# Mutations in a minibinder against a cupin domain-containing protein

A methionine sat in a loop at one side of the binding site on this cupin domain-containing protein. The site also took in a proline-containing stretch of backbone and a pair of acidic residues. Every structure and binding outcome here was a computational prediction, and none came from an assay.

Target sequence: MKHVVVKSAQAQPREYMGVRFELLATGSRSMVTKMLFETKNKVPVHRHPNEQSSYVISGRYQLKVDGQTYELAAGDSYSVQADTDHAIDVSEAGQTIDVFAPPREDFR

Starting 84-residue minibinder: MILRFTLNVSEKIVLEVEITKKGGEFYVAMKDKLGNVVTLSQETVDDLVDEDRDFLANQEHYTERTTDYVVREVDKHLRLVEAQ

This is the structural model for those sequences.
Amino acid sequence: MKHVVVKSAQAQPREYMGVRFELLATGSRSMVTKMLFETKNKVPVHRHPNEQSSYVISGRYQLKVDGQTYELAAGDSYSVQADTDHAIDVSEAGQTIDVFAPPREDFR
Amino acid sequence: MILRFTLNVSEKIVLEVEITKKGGEFYVAMKDKLGNVVTLSQETVDDLVDEDRDFLANQEHYTERTTDYVVREVDKHLRLVEAQ
Repeated sequence: MKHVVVKSAQAQPREYMGVRFELLATGSRSMVTKMLFETKNKVPVHRHPNEQSSYVISGRYQLKVDGQTYELAAGDSYSVQADTDHAIDVSEAGQTIDVFAPPREDFR
Repeated sequence: MILRFTLNVSEKIVLEVEITKKGGEFYVAMKDKLGNVVTLSQETVDDLVDEDRDFLANQEHYTERTTDYVVREVDKHLRLVEAQ
């Protein structure tokens, strides 16, 4: 059985659609990332075959999914099913922990 | 659906692009081989084209150069469709 520990100093910096993030622990069935959002960032409408669960560490966001807009602040969390169109607007810079199942191969 | 084409960005990155018109607006859906789909409005593409001026002034980065190529190719096709 293979185990993975990623210390904070070893987090791998990445960028996707202009949003900086850190690639953290990736197992066989899930991947953890930390998103580093700025107010200039906008995640356009997109979908992927990975379920996405998120926990808001800080900042303020608007999640748009299924025609609804959800305000998100520190301590809030959400889960978006696989292959579901969603978008994110940033009204206050901050960080979120995002978990993808299965792991996103385009983030490796 | 108005136009569908393929962008061969690199040996590893191939995008299937579909331009549609909905409610008088053009939309661009880009799908990779992993099943990720990003959809941009024409307004978003126009904004990205304007921002490429700033990216072109910076040190070239593989990701930024690939994004710039895709945005410009998409914009070119949008202009052709719009002119019809």

The binder's fourth strand ran alongside the target, with V37 and T39 making backbone hydrogen bonds to target R47 and V45. Binder V38 rested against target M17 and H46, and L40 against target P44. Binder D32, L34 and N36 gathered around target D106. A script chose the mutations, all in the binder, and each mutant was built from and compared with the best design so far.

## 1. E60M

E60, in the binder's first helix, had no lasting contact with the target. Binding with E60M was predicted to worsen, and the mutation was dropped. The mutant could not be placed reliably on the target, and the original contacts did not explain why.

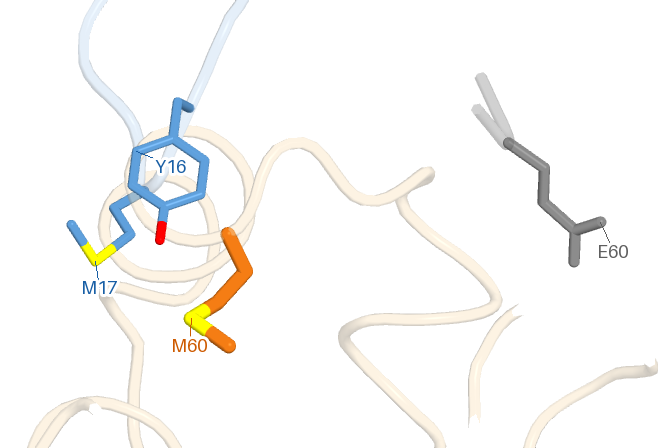
E60M laid onto the earlier pose near target Y16 and M17, with the old side chain gray, the new one orange and target residues blue. Only one of the repeated predictions is pictured each time, with dashes for its possible hydrogen bonds; the discussion ignores those that don't recur across predictions.

## 2. N36Y and T39S

On the fourth strand, N36 hydrogen-bonded to target D106, and T39 paired with the backbone of target V45. Taken together, the mutations appeared binding-neutral in the model and were not kept.

Y36 lay against target H48, P49, R104 and D106 and hydrogen-bonded to N50 and the E105 backbone. S39 preserved the backbone pairing, and binder F55 reached target P44. The new contacts may only have offset the lost hydrogen bond to D106.

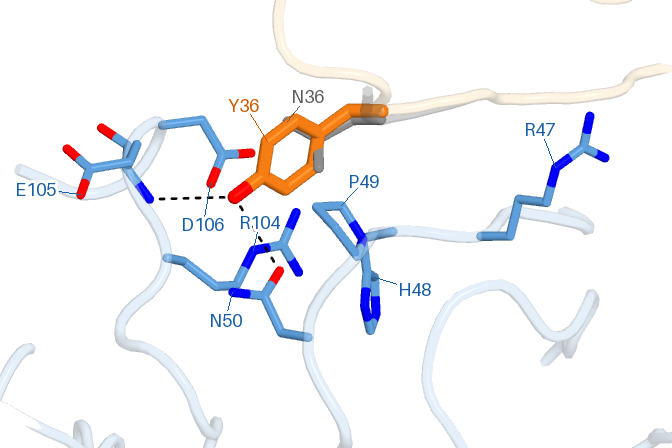
N36Y beside target R47 to N50 and R104 to D106.

## 3. N8R, L34K and Q42A

L34, in a loop, leaned on target E105 and D106, while the binder's strand residues N8 and Q42 made no regular contact. Swapping in all three was predicted to give a stronger binder, which became the best design so far.

K34 kept the packing and hydrogen-bonded to the E105 backbone, while R8 and A42 stayed clear of the target. Binder F55 met target P44 and E60 bonded to the target's E15 backbone, though V38 left M17 and H46. The binder seemed to have shifted, but no single mutation could be credited.

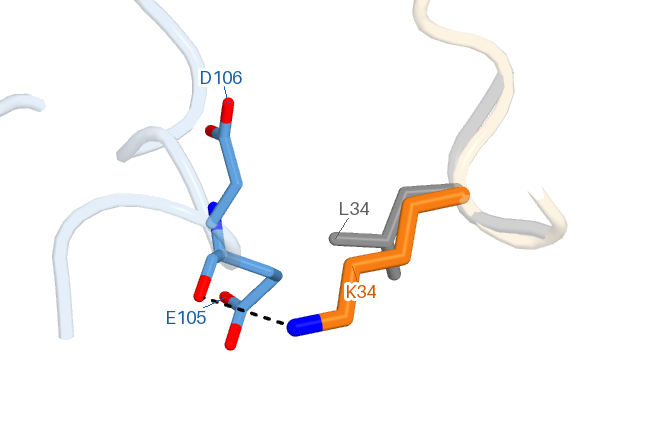
L34K beside target E105 and D106.

## 4. K34L

K34 touched target E105 and D106 and bonded to the E105 backbone. Predicted binding improved with the return to leucine, so this mutant became the best design so far, retaining N8R and Q42A.

L34 packed against the same residues without the hydrogen bond, and binder D32 again sat near the like-charged D106. Leucine probably suited the nonpolar stems of these acidic side chains better than lysine did. The earlier gain therefore appeared to come from N8R, Q42A or both, for reasons the contacts did not reveal.

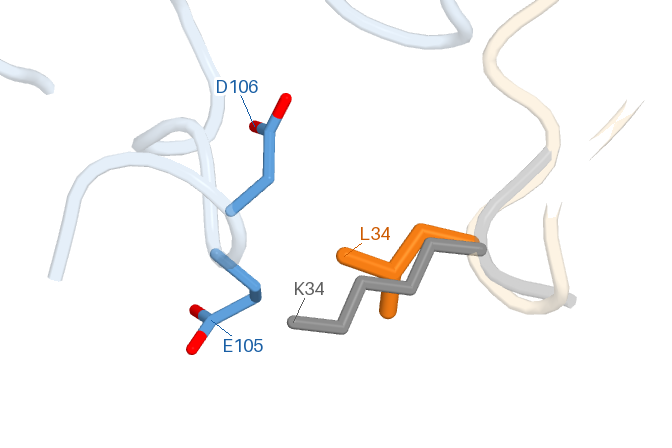
K34L beside target E105 and D106.

## 5. E60M and Y62F

E60 by now formed a salt bridge with target R14, touched E15 and bonded to its backbone. Y62, in the following loop, had no stable contact. Together, the mutations appeared to favor binding in the model, and both were carried forward.

M60 settled against target M17, while F62 stayed off the target. Binder Q59 also packed against M17 and bonded to the backbones of M17 and G18, as binder L40 and N58 lost contact with target P44 and G18, respectively. Two flexible, nonpolar methionines can fit together well, but E60M alone had hurt the starting design. Any benefit presumably depended on Y62F or on the mutations already kept.

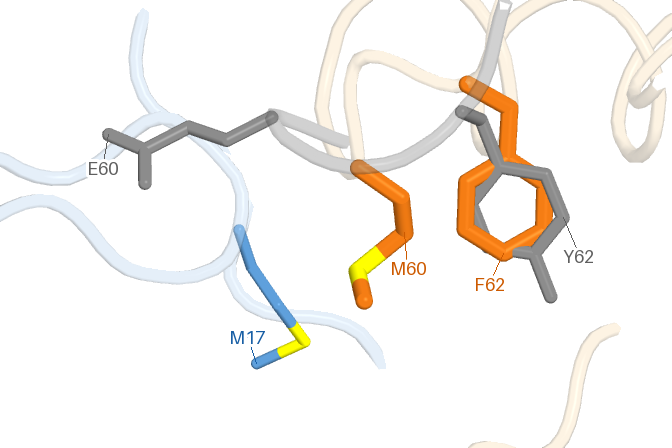
E60M and Y62F near target M17, with the old binder laid onto the new pose.

## 6. N36K and V37Q

N36 bonded to target D106, while V37 packed against target R47 and paired with its backbone. Swapping in this pair was predicted to leave a much weaker binder, and it was discarded. No dependable pose emerged. Glutamine favors strands less than valine does and may have loosened the pairing, though lysine could also have contributed.

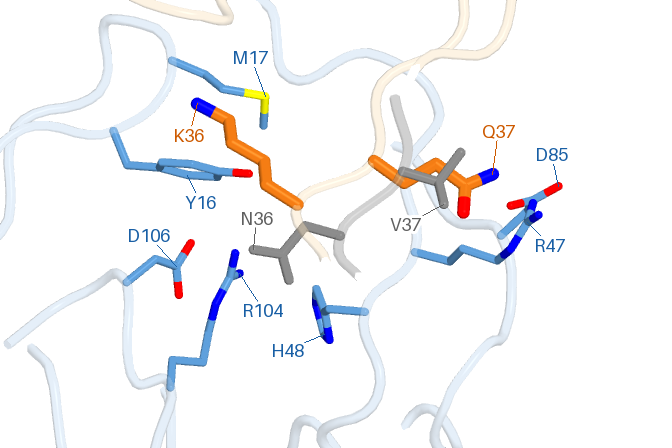
N36K and V37Q laid onto the earlier pose near target residues including R47, H48, R104 and D106.

## 7. K76A and L80M

Neither residue, both in the second helix, made lasting contact with the target. Predicted binding held, and the pair was not adopted. The replacements also stayed off the target, which probably explained the tolerance. Binder D32 moved away from target D106 without evident benefit.

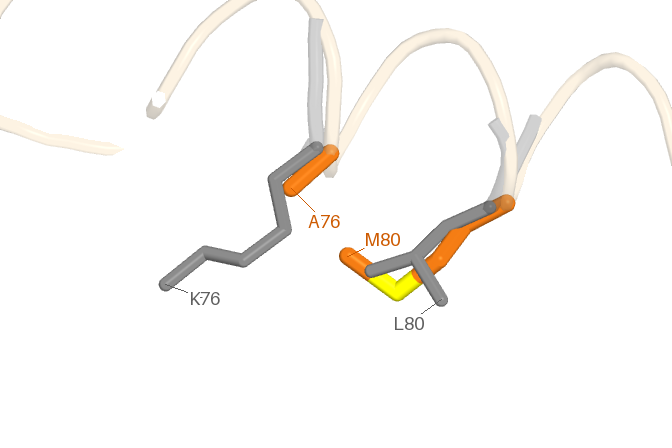
K76A and L80M, with no target residue near enough to draw.

## 8. V37I, T39R and Q59F

V37 and T39 paired with and packed against target R47 and V45. Q59, in the first helix, touched target M17 and bonded to the backbones of M17, G18 and K42. As a set, the mutations appeared to strongly disfavor binding in the model and were rejected.

The mutant's placement was uncertain. Larger side chains may have crowded the paired strand, and phenylalanine could not supply glutamine's side-chain hydrogen bonds.

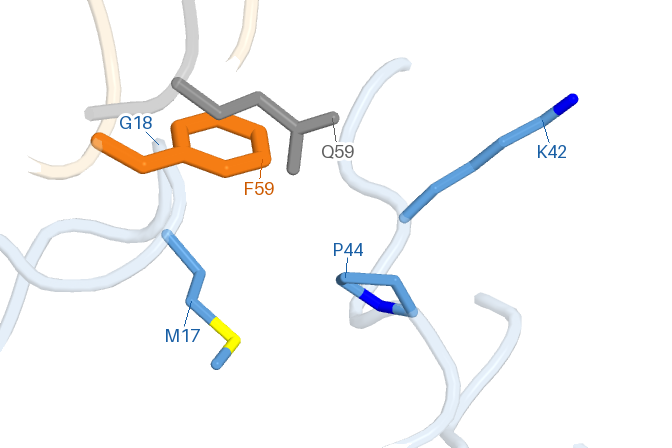
Q59F beside target M17, G18, K42 and P44.

## 9. L34Q and F55H

L34 rested on target E105 and D106, and F55, in the first helix, on target M17 and P44. Swapping in both was predicted to weaken the binder greatly, so neither was kept. The complex had no reliable pose. Both mutations made nonpolar contacts more polar, a plausible cost that could not be divided between them.

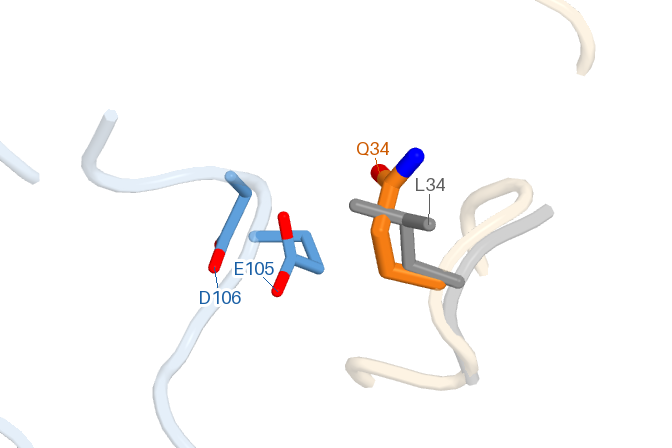
L34Q beside target E105 and D106.

## 10. V14I and Q84N

Binder V14, in the second strand, and Q84, at the chain's end, had no regular target contacts. Binding with these mutations was predicted to hold, and the best design so far stood. Both were conservative changes that remained outside the interface.

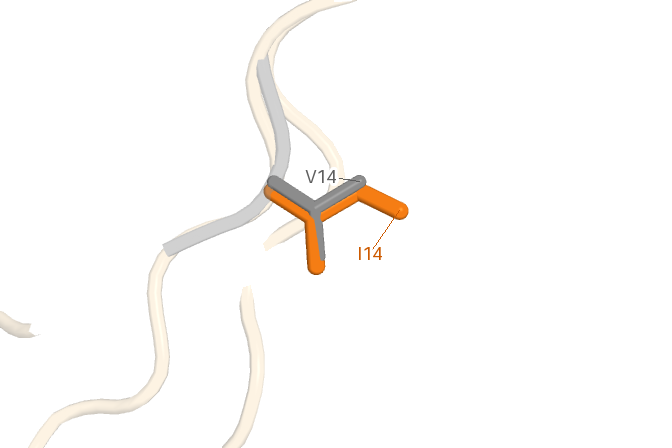
V14I, with no target residue near enough to draw.

## 11. K76A

K76, in the second helix, lay off the interface. Taken on its own, K76A appeared binding-neutral in the model and was not retained. Alanine made no contact either, suggesting that the lysine's charge mattered little.

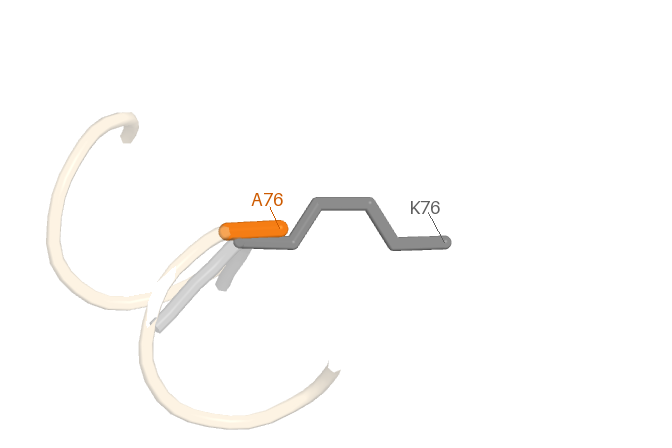
K76A, with no target residue within drawing range.

## 12. G35N, V38P and F55A

On the fourth strand, G35 grazed target R47, H48 and P49, and V38 touched target P44. F55 covered target M17 and P44. Swapping in the three was predicted to give a far weaker binder, and they were dropped.

No trustworthy pose remained. Proline lacks a backbone NH and could have distorted the strand, alanine removed the aromatic ring, and asparagine added bulk close to the target. Any of these might have been responsible.

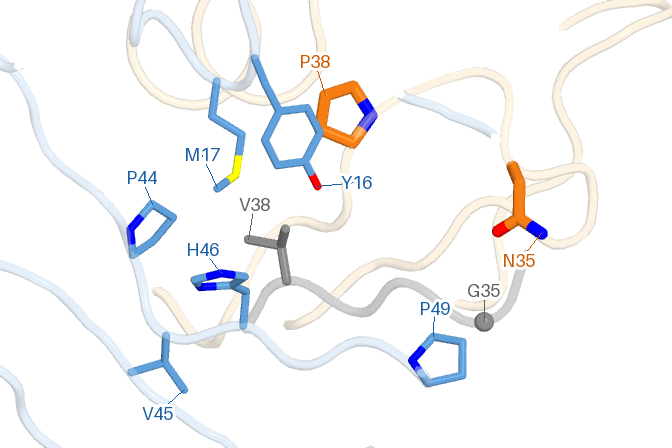
V38P and G35N laid onto the earlier pose near target residues including P44, V45, H46 and P49.

## 13. K31E

K31, in the third strand, had no persistent target contact. Predicted binding held with K31E, which was not carried forward. E31 made no contact either, so the reversed charge was probably too remote to matter.

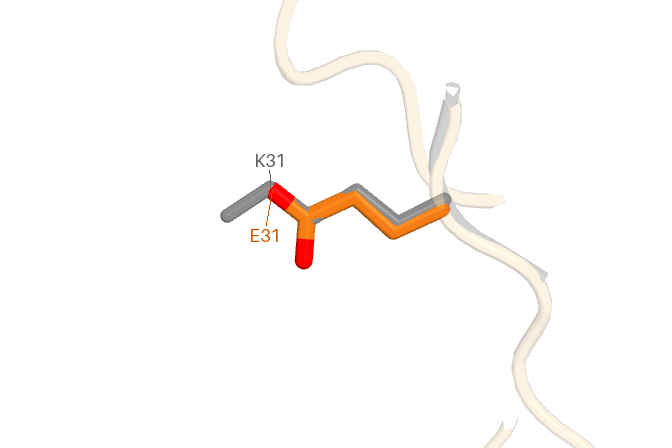
K31E, with no target residue close enough to show.

## 14. V37I and F55V

V37 paired with and touched target R47, and F55 lay against target M17 and P44. Jointly, the mutations appeared to disfavor binding sharply in the model and were discarded. The binder's position became uncertain. Both replacements were nonpolar, which suggested that size and shape mattered at one or both positions.

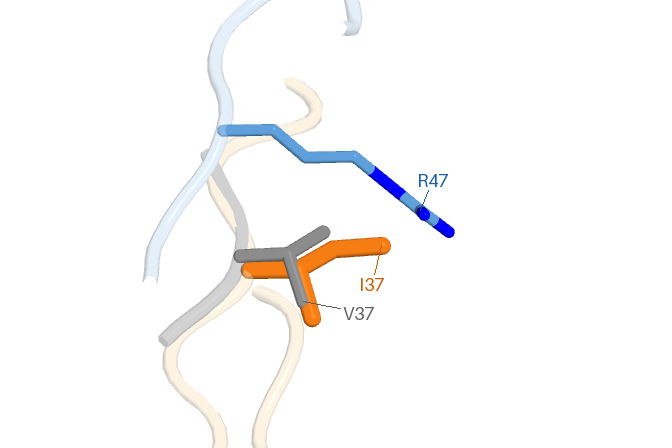
V37I beside target R47.

## 15. G35Y, V37D and T39G

G35 brushed target R47 to P49, while V37 and T39 held the backbone pairing with target R47 and V45. Swapping in this set was predicted to leave a much poorer binder, and it was rejected.

No convincing pose was found. Aspartate and glycine both favor strands poorly, which may have outweighed any attraction between D37 and target R47. Tyrosine may also have lacked room.

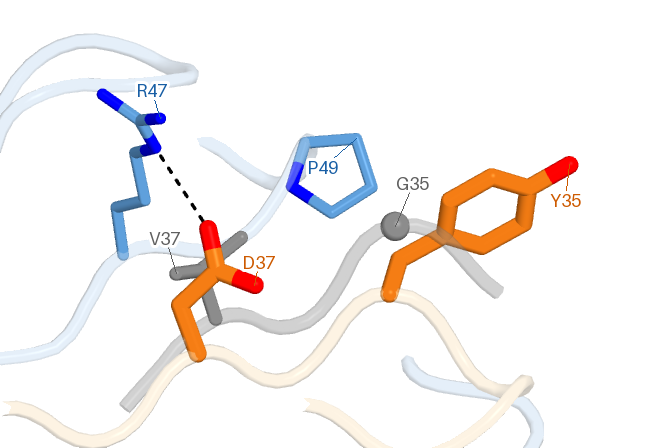
V37D and G35Y beside target R47 and P49.

## 16. Q59L and D75E

Q59 packed against target M17 and bonded to the backbones of M17, G18 and K42. D75, in the second helix, made no regular contact. Binding with the pair was predicted to worsen, and it was not kept.

L59 still touched M17 but lost all those hydrogen bonds, and binder F55 slipped off target P44. E75 stayed clear of the target, so the missing glutamine amide was the likelier cause.

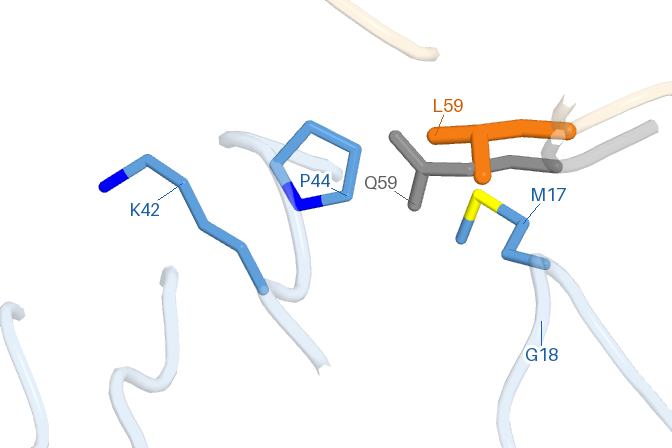
Q59L beside target M17, G18, K42 and P44.

## The resulting design

Mutant 5 was the best overall, carrying N8R, Q42A, E60M and Y62F. It was predicted to bind far better than the starting design, with a confidently modelled interface that also included a hydrogen bond from binder H61 to target E15.

Final sequence: MILRFTLRVSEKIVLEVEITKKGGEFYVAMKDKLGNVVTLSAETVDDLVDEDRDFLANQMHFTERTTDYVVREVDKHLRLVEAQ

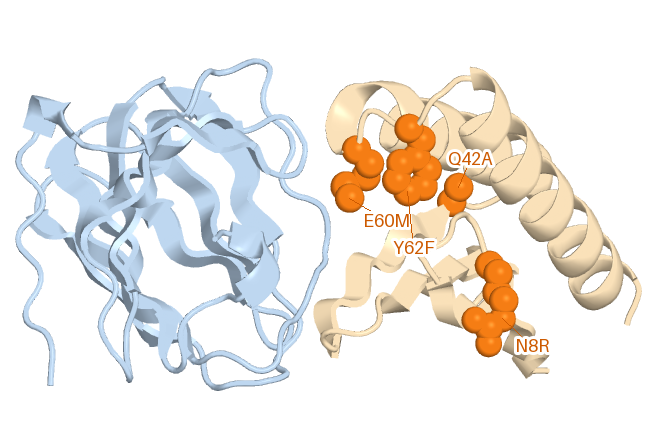
The final complex, with the target pale blue, the binder pale orange and side chains that differ from the start as orange spheres.

## What the target wanted from a binder

The predictions favored a binder strand paired with target V45 and R47 through the β-branched residues T39 and V37, with V38 against target P44. Beside it, they favored a helix that surrounded target M17 with aromatic F55, flexible M60 and Q59, whose amide could bond to the target's backbone. M60 was favorable only in company with other mutations. At target E105 and D106, leucine at binder position 34 did better than lysine, while position 36 accommodated asparagine or, alongside T39S, tyrosine.

The predictions argued against replacing V37, F55 or Q59, enlarging G35, or putting proline or glycine into the pairing strand, although those changes were only tried in combination. Mutations away from the interface at binder positions 14, 31, 76, 80 and 84 made little difference to predicted binding.